A nanobody against a SURP motif domain-containing protein

The starting design was a 112-residue nanobody set against a largely helical face of a SURP motif domain-containing protein from Bilateria. All structures and effects on binding here came from computational prediction, and none was measured. Residues are numbered sequentially along each chain, not by an antibody scheme.

Target: MPSIDVIQTPIEDGKLTTEEVPTTKPSIGIIYPPPEVRNIVDKTASFVARNGPEFENRIRQNEVNNPKFNFLQPTDAYHGYYQHKVEEFKQGRGTL

Starting design: EVQLVESGGGLVQAGGSLRLSCVASGIISDLLWMAWYRQPPGNERDWVATIIGSLPAYADSVKGRFTVSRDNAKNTLYLQMNSLEPEDTATYYCWDVLRNIWGQGTLVTVSS

Predicted complex (target, then binder):
């Protein structure tokens, strides 16, 4: 998926509002990883946002047997969080 | 403690080649995610190359000219720099991305 499109950034505070914010959306249903998992997830998301989806596919294939990269698989519990972070970094709103 | 030490910098003519080394010492289980950055005189650090496992990536400005590699037996990261240009003049740093540890840098000067 060679996406370089800007994607809407989700709301990160965990609190839903009745008012729609133009640049954010609620983080409902995203499983938040513990800090050690978050470190590699966030850095991978930042890197993929900069370098494109073809590089994401190459990491996924090259590290298929490395548990540290399990979040790249759609079936992993943290995949949704990872995808959310990629979108944030594409829009210039992510932090490491 | 883990330390990173770069070497191999120096003065080279445009069109020339250099190979930089980054040796990791201390308690090291792996060097899974390593990177090269450079800081041109008077400027911010710019990304040069990254290696994740065996997968390399490069900034557009160095693609086709620079090659990153790793020798795990020696705990050493390499940057082979070919077809050097004066704009490649910088202090080059290696970075252990997951541990957030930087080396002290090695100066590369490319003369025209």
């Amino acid at each position: 998926m060679p996406s370089i499109d800007v994607i809407q950034t989700p709301i990160e505070d965990g609190k839903l509002t009745t008012e729609e914010v133009p640049t954010t959306k609620p983080s409902i249903g995203i499983i938040y990883p513990p800090p050690e998992v978050r470190n590699i997830v966030d850095k991978t998301a930042s890197f993929v946002a900069r370098n494109g989806p073809e590089f994401e596919n190459r990491i996924r294939q090259n590290e298929v047997n490395n548990p540290k990269f399990n979040f790249l698989q759609p079936t992993d519990a943290y995949h949704g969080y990872y995808q959310h972070k990629v979108e944030e970094f594409k829009q210039g709103r992510g932090t490491l | 403690e883990v330390q990173l030490v770069e070497s191999g910098g120096g003065l080279v003519q445009a069109g020339g080649s250099l190979r930089l080394s980054c040796v990791a010492s201390g308690i090291i289980s792996d060097l899974l995610w390593m990177a090269w950055y450079r800081q041109p005189p008077g400027n911010e650090r710019d990304w040069v190359a990254t290696i994740i496992g065996s997968l390399p990536a490069y900034a557009d400005s160095v693609k086709g000219r620079f090659t990153v590699s790793r020798d795990n037996a020696k705990n050493t990261l390499y940057l082979q720099m070919n077809s050097l240009e004066p704009e490649d003049t910088a202090t080059y740093y290696c970075w252990d991305v997951l541990r957030n540890i930087w080396g002290q840098g090695t100066l590369v000067t490319v003369s025209s």

In CDR1, L32 rested on target F69, and W33 spread across target I40, K43, T44 and F47. In CDR2, T50, I52 and A57 gathered around target F47, with I52 also reaching F69 and A57 reaching F55, while L55 lay against target R58 and I59. In CDR3, V97 sat against target K43 and L98 against I40, with backbone hydrogen bonds to K43 and N39 respectively. Framework W47 met target R50. A script chose the replacements, all in the nanobody, and each step was built on and compared with the best design so far.

The first step, I52V/S54G/L55Y/L98I, was predicted to weaken binding greatly, and the variant could not be placed reliably on the target. It shortened the side chain touching target F47 and F69, put a large ring beside R58 and I59, and altered the branching next to I40. The added glycine may also have loosened CDR2, but no single cause could be isolated.

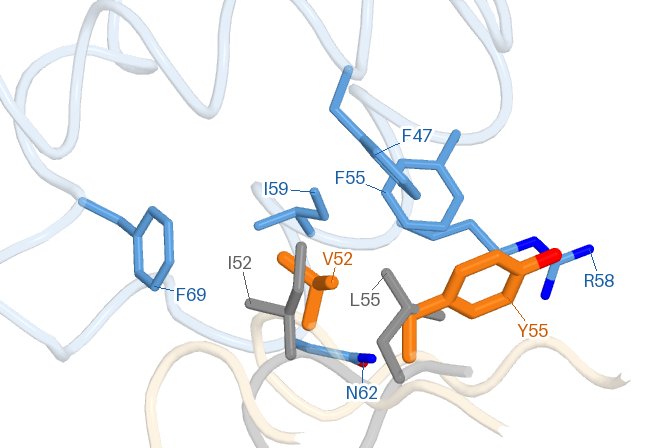
I52V and L55Y near target F47, R58, I59 and F69, with old side chains in gray, new ones in orange and target residues in blue. Dashes in these pictures mark polar contacts in a single prediction; only those that persist from model to model count as bonds in the text.

W33H/G53Y/L55F also brought a large predicted loss of binding, with no trustworthy pose. Histidine offered less surface than tryptophan for the target patch from I40 to F47. G53 had only grazed target E63, and a tyrosine there, together with phenylalanine at 55, may have crowded CDR2.

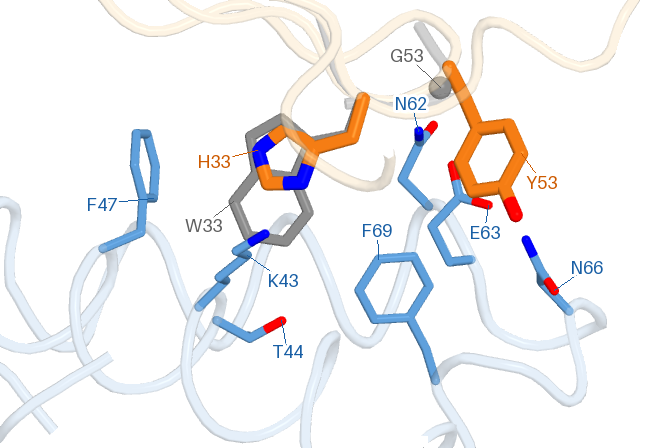
W33H and G53Y near target K43, F47 and E63, with the variant laid onto the earlier pose.

With W33D/S54T/V97K/L98W, predicted binding fell sharply and the placement was again uncertain. Aspartate put a charge where tryptophan had covered target I40 and F47, lysine brought a positive charge next to target K43, and tryptophan added bulk at I40. Any of these could have been costly.

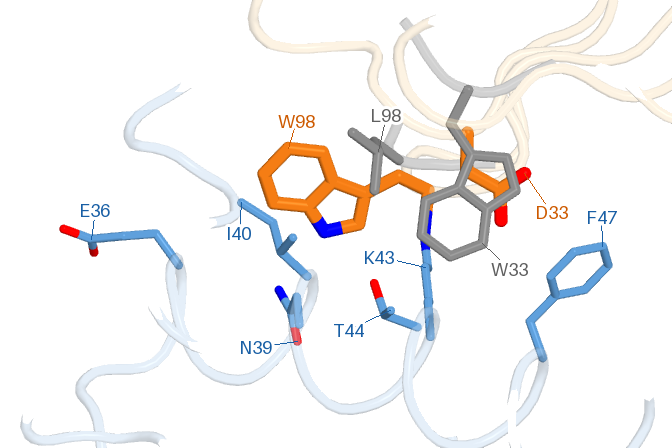
L98W and W33D beside target N39, I40, K43 and F47.

L32N/I52T/L55V was predicted to make binding much weaker and left the pose unresolved. L32 and I52 had both touched target F69, so making both polar plausibly stripped that ring of its hydrophobic partners. The effect of the shorter side chain at 55 could not be separated out.

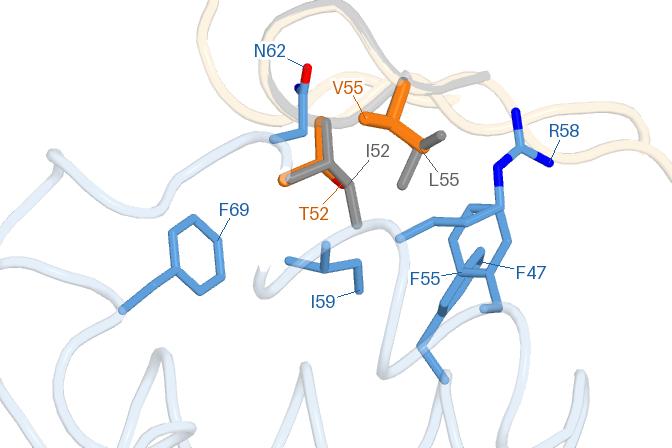
I52T and L55V near target F47, R58, I59 and F69, with the variant superimposed on the earlier pose.

I52W alone was predicted to weaken binding severely, leaving no dependable complex. Isoleucine had fitted against target F47 and F69. Since tryptophan is also hydrophobic, the likely problem was its size and rigid shape between those rings.

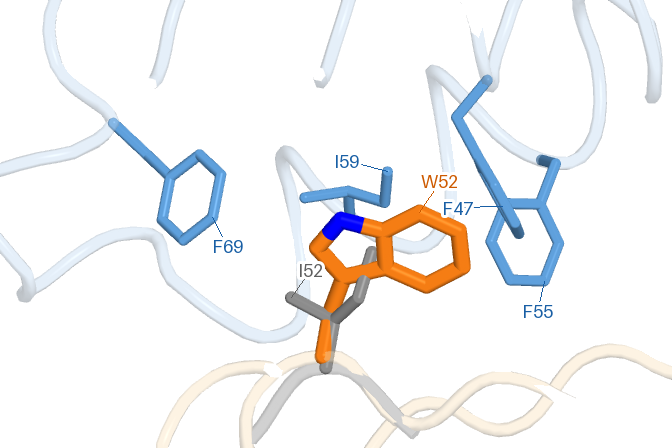
I52W among target F47, F55, I59 and F69, with the variant laid onto the earlier pose.

L55V by itself was predicted to strengthen binding. Valine kept leucine's contacts with target R58 and I59 and added N62, suggesting that a shorter, branched side chain let CDR2 settle closer to the helix. The earlier loss with L32N/I52T/L55V therefore probably came from the other two replacements. L55V was carried forward.

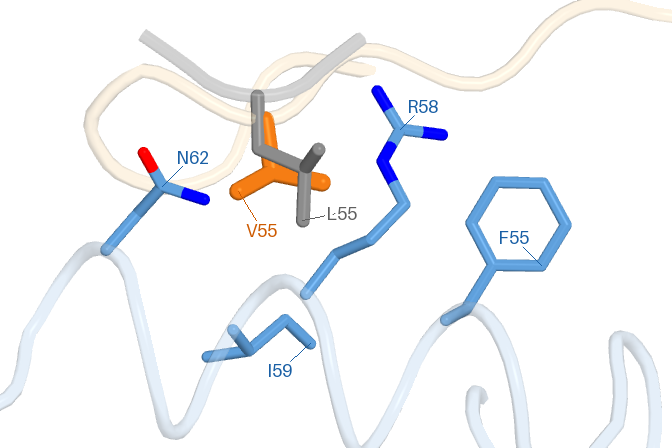
L55V against target F55, R58, I59 and N62.

S54T left predicted binding about the same. In the L55V design, S54 made a backbone hydrogen bond to target E63. Threonine only brushed N62 and E63, and binder V55 lost touch with target I59, yet these differences seemed to matter little. Serine was kept.

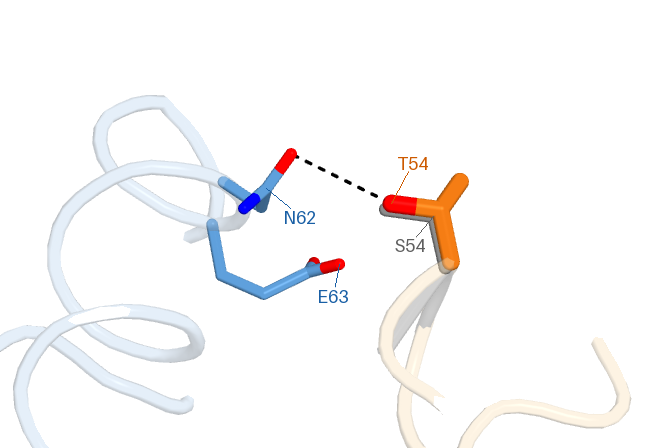
S54T next to target N62 and E63.

For W33Y/G53D/L98F, the prediction was far weaker binding and no reliable pose. Aspartate at 53 placed a negative charge near target E63 and removed glycine's backbone freedom. The other replacements changed the shapes presented to target I40, so repulsion and poor fit were both possible.

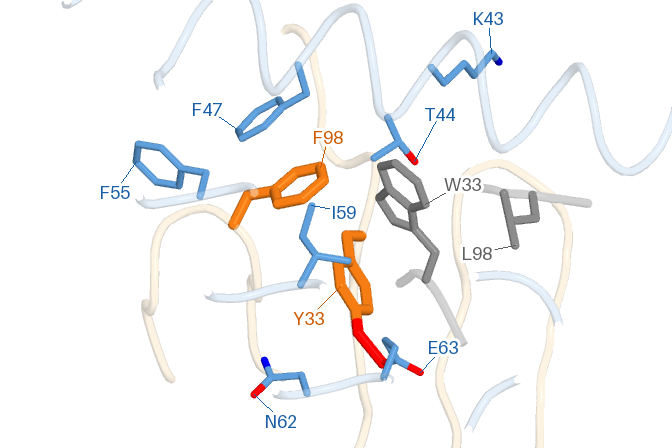
W33Y and L98F, shown with target K43, T44, F47 and E63.

P56T/A57L/V97H was predicted to strengthen binding. Proline had scarcely reached target F55 and R58, whereas T56 made a backbone hydrogen bond to R58, perhaps because the loop was freed from proline's constraint. L57 offered more hydrophobic surface to the same target F47 and F55, and H97 preserved both the contact and the backbone bond with K43.

The pose shifted, adding hydrogen bonds from binder S54 to target E63 and from the L98 backbone to K43. Binder W33 drew away from target I40, T50 from F47, and V55 from I59. The gain belonged to the group as a whole, and all three replacements were carried forward.

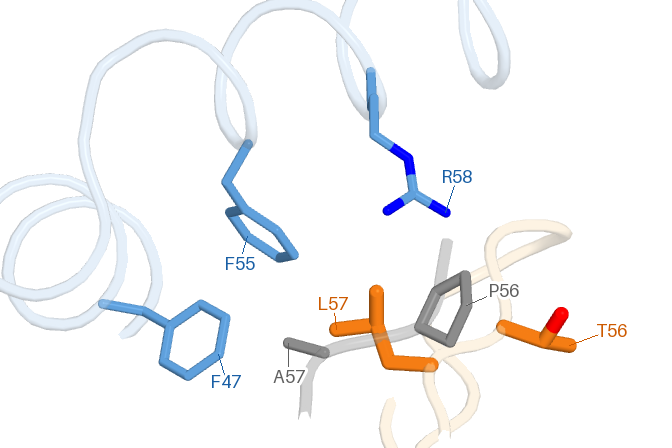
A57L and P56T beside target F47, F55 and R58.

L32V/I52L/G53N/L98D was predicted to weaken binding drastically, and no convincing pose emerged. L32 had been touching target K68 and F69, and I52 had been touching F55, I59 and F69, so even conservative replacements could have disturbed the fit. Aspartate at 98 might have paired with target K43, but it gave up the hydrophobic cover over I40.

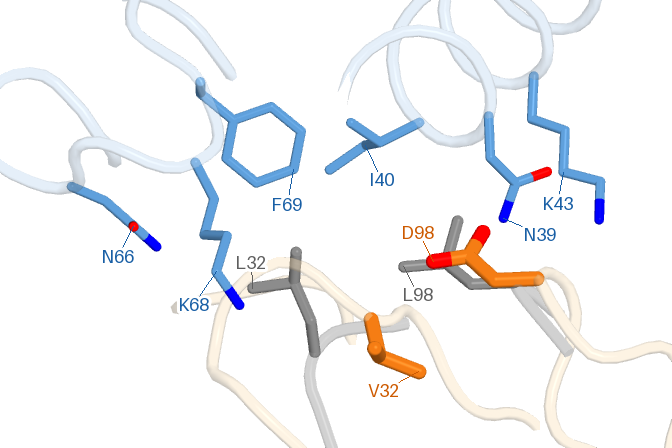
L98D and L32V near target I40, K43, K68 and F69, with the variant overlaid on the earlier pose.

Binding was predicted to weaken with L32D/S54K/V55N/T56D, and the nanobody took a different pose. D32 moved from target K68 and F69 to F47, and N55 from R58 and N62 to I40. K54 and D56 made no lasting contacts, so the hydrogen bonds to target E63 and R58 disappeared. Placing opposite charges near those residues yielded no salt bridges, perhaps because the hydrophobic contacts that positioned the loops had gone.

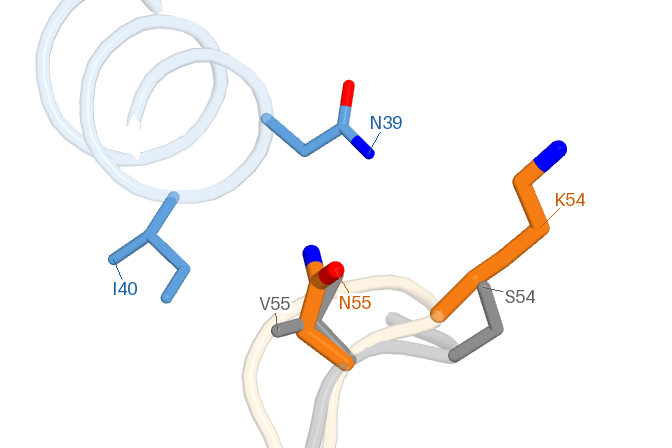
V55N and S54K with target N39 and I40, with the old binder laid onto the new pose.

I28S/W33I/S54T/N100R was predicted to strengthen binding. Position 28 made no consistent target contact before or after. I33 touched only target K43, giving up tryptophan's contacts with T44 and F47. T54 kept serine's hydrogen bonds to E63 and also nestled against it, while the long R100 reached the backbone of target L96 with a hydrogen bond that asparagine had not made.

The pose shifted again. Binder T50 returned to target F47 and V55 gained F55 and I59, although H97 and L98 lost their backbone bonds to K43. A smaller residue at 33 may have let CDR2 seat more closely, but that replacement was never tested alone. All four were carried forward.

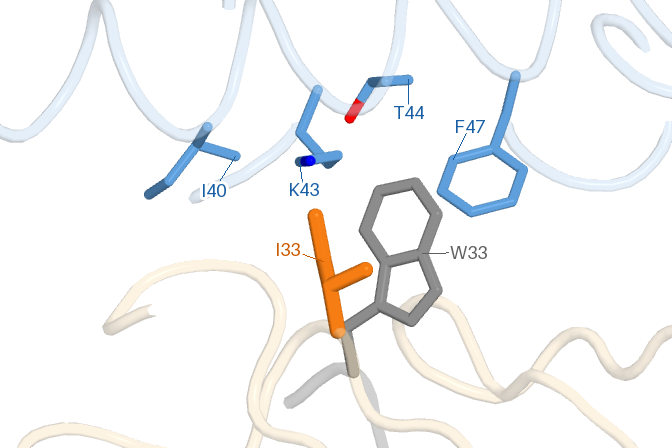
W33I facing target I40, K43, T44 and F47.

D30I/T54Y/T56P/L98F caused a steep drop in predicted binding, with no credible placement. It altered the residues hydrogen bonded to target E63, R58 and N39 all at once, and removed a negative charge near K68. Bulky rings at 54 and 98, or the return of proline, may have disrupted those bonds.

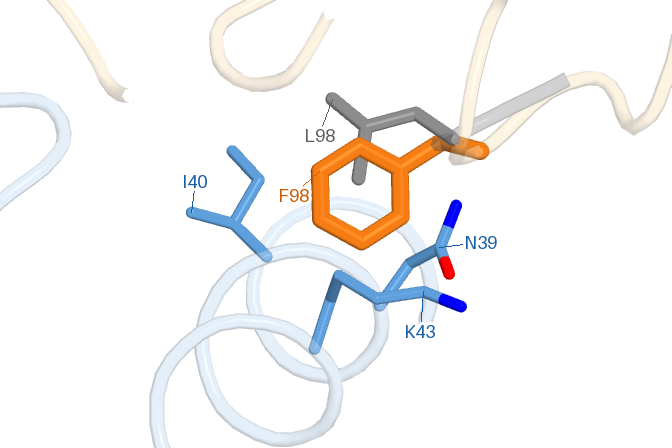
L98F near target N39, I40 and K43, with the variant laid onto the earlier pose.

On its own, D30W was predicted to weaken binding greatly. Aspartate had only skimmed target K68, and tryptophan found no stable partner. The contacts did not explain so large an effect, though lost charge attraction or a changed CDR1 shape was possible.

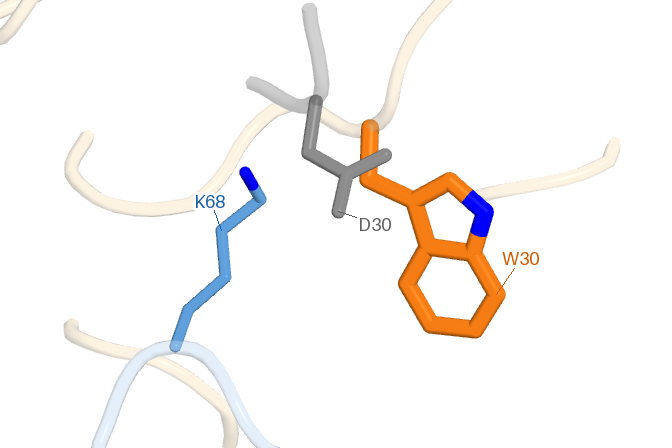
D30W near target K68.

L57M made little difference to predicted binding. Leucine had touched target N51 and F55, while methionine touched F47 and F55. A flexible hydrophobic chain of similar size apparently served equally well at this aromatic patch, and leucine stayed.

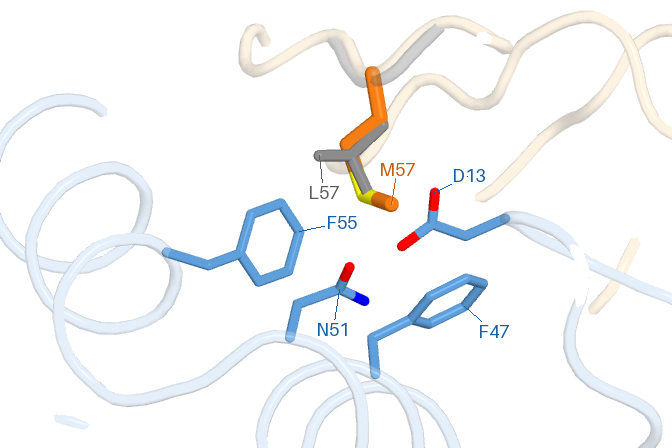
L57M beside target F47, N51 and F55, with the old binder placed on the new pose.

The prediction for L32Y/T50D/L57Y/R100D was much weaker binding, without a settled pose. Aspartate at 50 put a charge against target F47, where burial would be expensive. The tyrosines added bulk near target F69 and F55, and D100 removed the side chain that had bonded to target L96. Their separate costs were unknown.

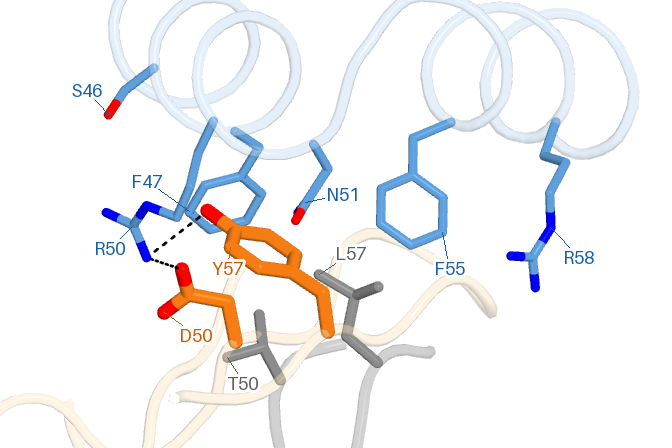
L57Y and T50D near target F47, R50, N51 and F55.

T54S/L57F/H97V/R100D left predicted binding essentially unchanged. S54 retained the hydrogen bonds to target E63, and F57 spread over F47, F55, R58 and I59, but binder I52 lost target F55 and binder V55 lost both F55 and I59. V97 kept target K43 but not F47, L98 gained K43, and D100 made no bond to L96. Gains and losses may have cancelled, and the R100 bond appeared dispensable in this setting. These replacements were not retained.

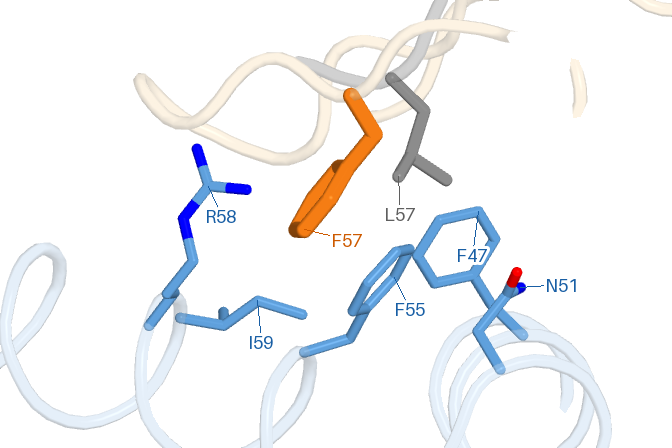
L57F among target F47, N51, F55, R58 and I59.

L32D/V55I/L98G was predicted to weaken binding heavily, and the complex could not be modelled with confidence. Aspartate brought charge to L32's site against target I40, K68 and F69, and glycine removed the side chain covering N39 and I40. Isoleucine may also have overfilled valine's place among target F55, R58, I59 and N62.

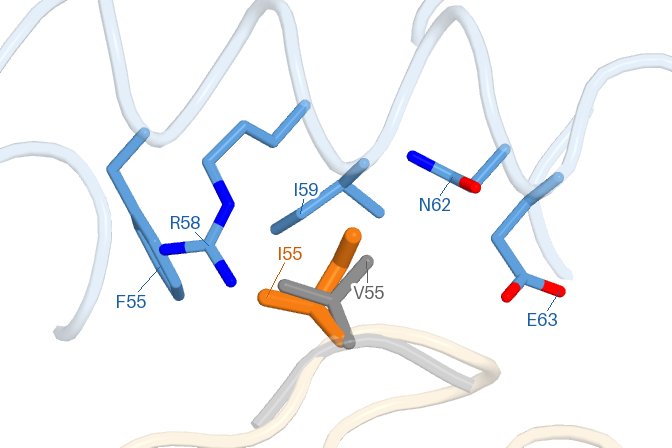
V55I near target F55, R58, I59 and N62, with the variant superimposed on the earlier pose.

The best design overall carried I28S/W33I/S54T/L55V/P56T/A57L/V97H/N100R. It was predicted to bind far more strongly than the starting design, with a confidently modelled interface.

Final design: EVQLVESGGGLVQAGGSLRLSCVASGISSDLLIMAWYRQPPGNERDWVATIIGTVTLYADSVKGRFTVSRDNAKNTLYLQMNSLEPEDTATYYCWDHLRRIWGQGTLVTVSS

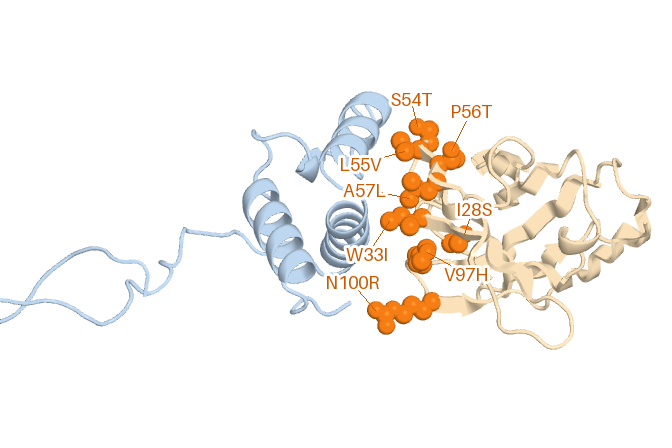
The whole final complex, with the target in pale blue, the binder in pale orange and side chains that differ from the start as orange spheres.

The predictions favored compact hydrophobic side chains against target F47, F55, I59 and F69, chiefly isoleucine at binder position 52 and valine at 55, supported by an uncharged threonine at 50. Position 57 was more accommodating, accepting leucine, methionine or, alongside other replacements, phenylalanine. Leucines at 32 and 98 covered target F69 and I40. Every variant that changed either fared worse, although neither was changed alone.

Around this core, the predictions favored serine or threonine at binder 54 for hydrogen bonds to target E63, and threonine at 56 with its backbone bond to R58. Isoleucine at 33 and histidine or valine at 97 sat against target K43, while arginine at 100 was an optional link to target L96. The clearest things to avoid were tryptophans at binder 30 and 52. Evidence from combined replacements also argued against replacing G53, putting charges on the hydrophobic contacts, or adding large rings at 54, 55 and 98.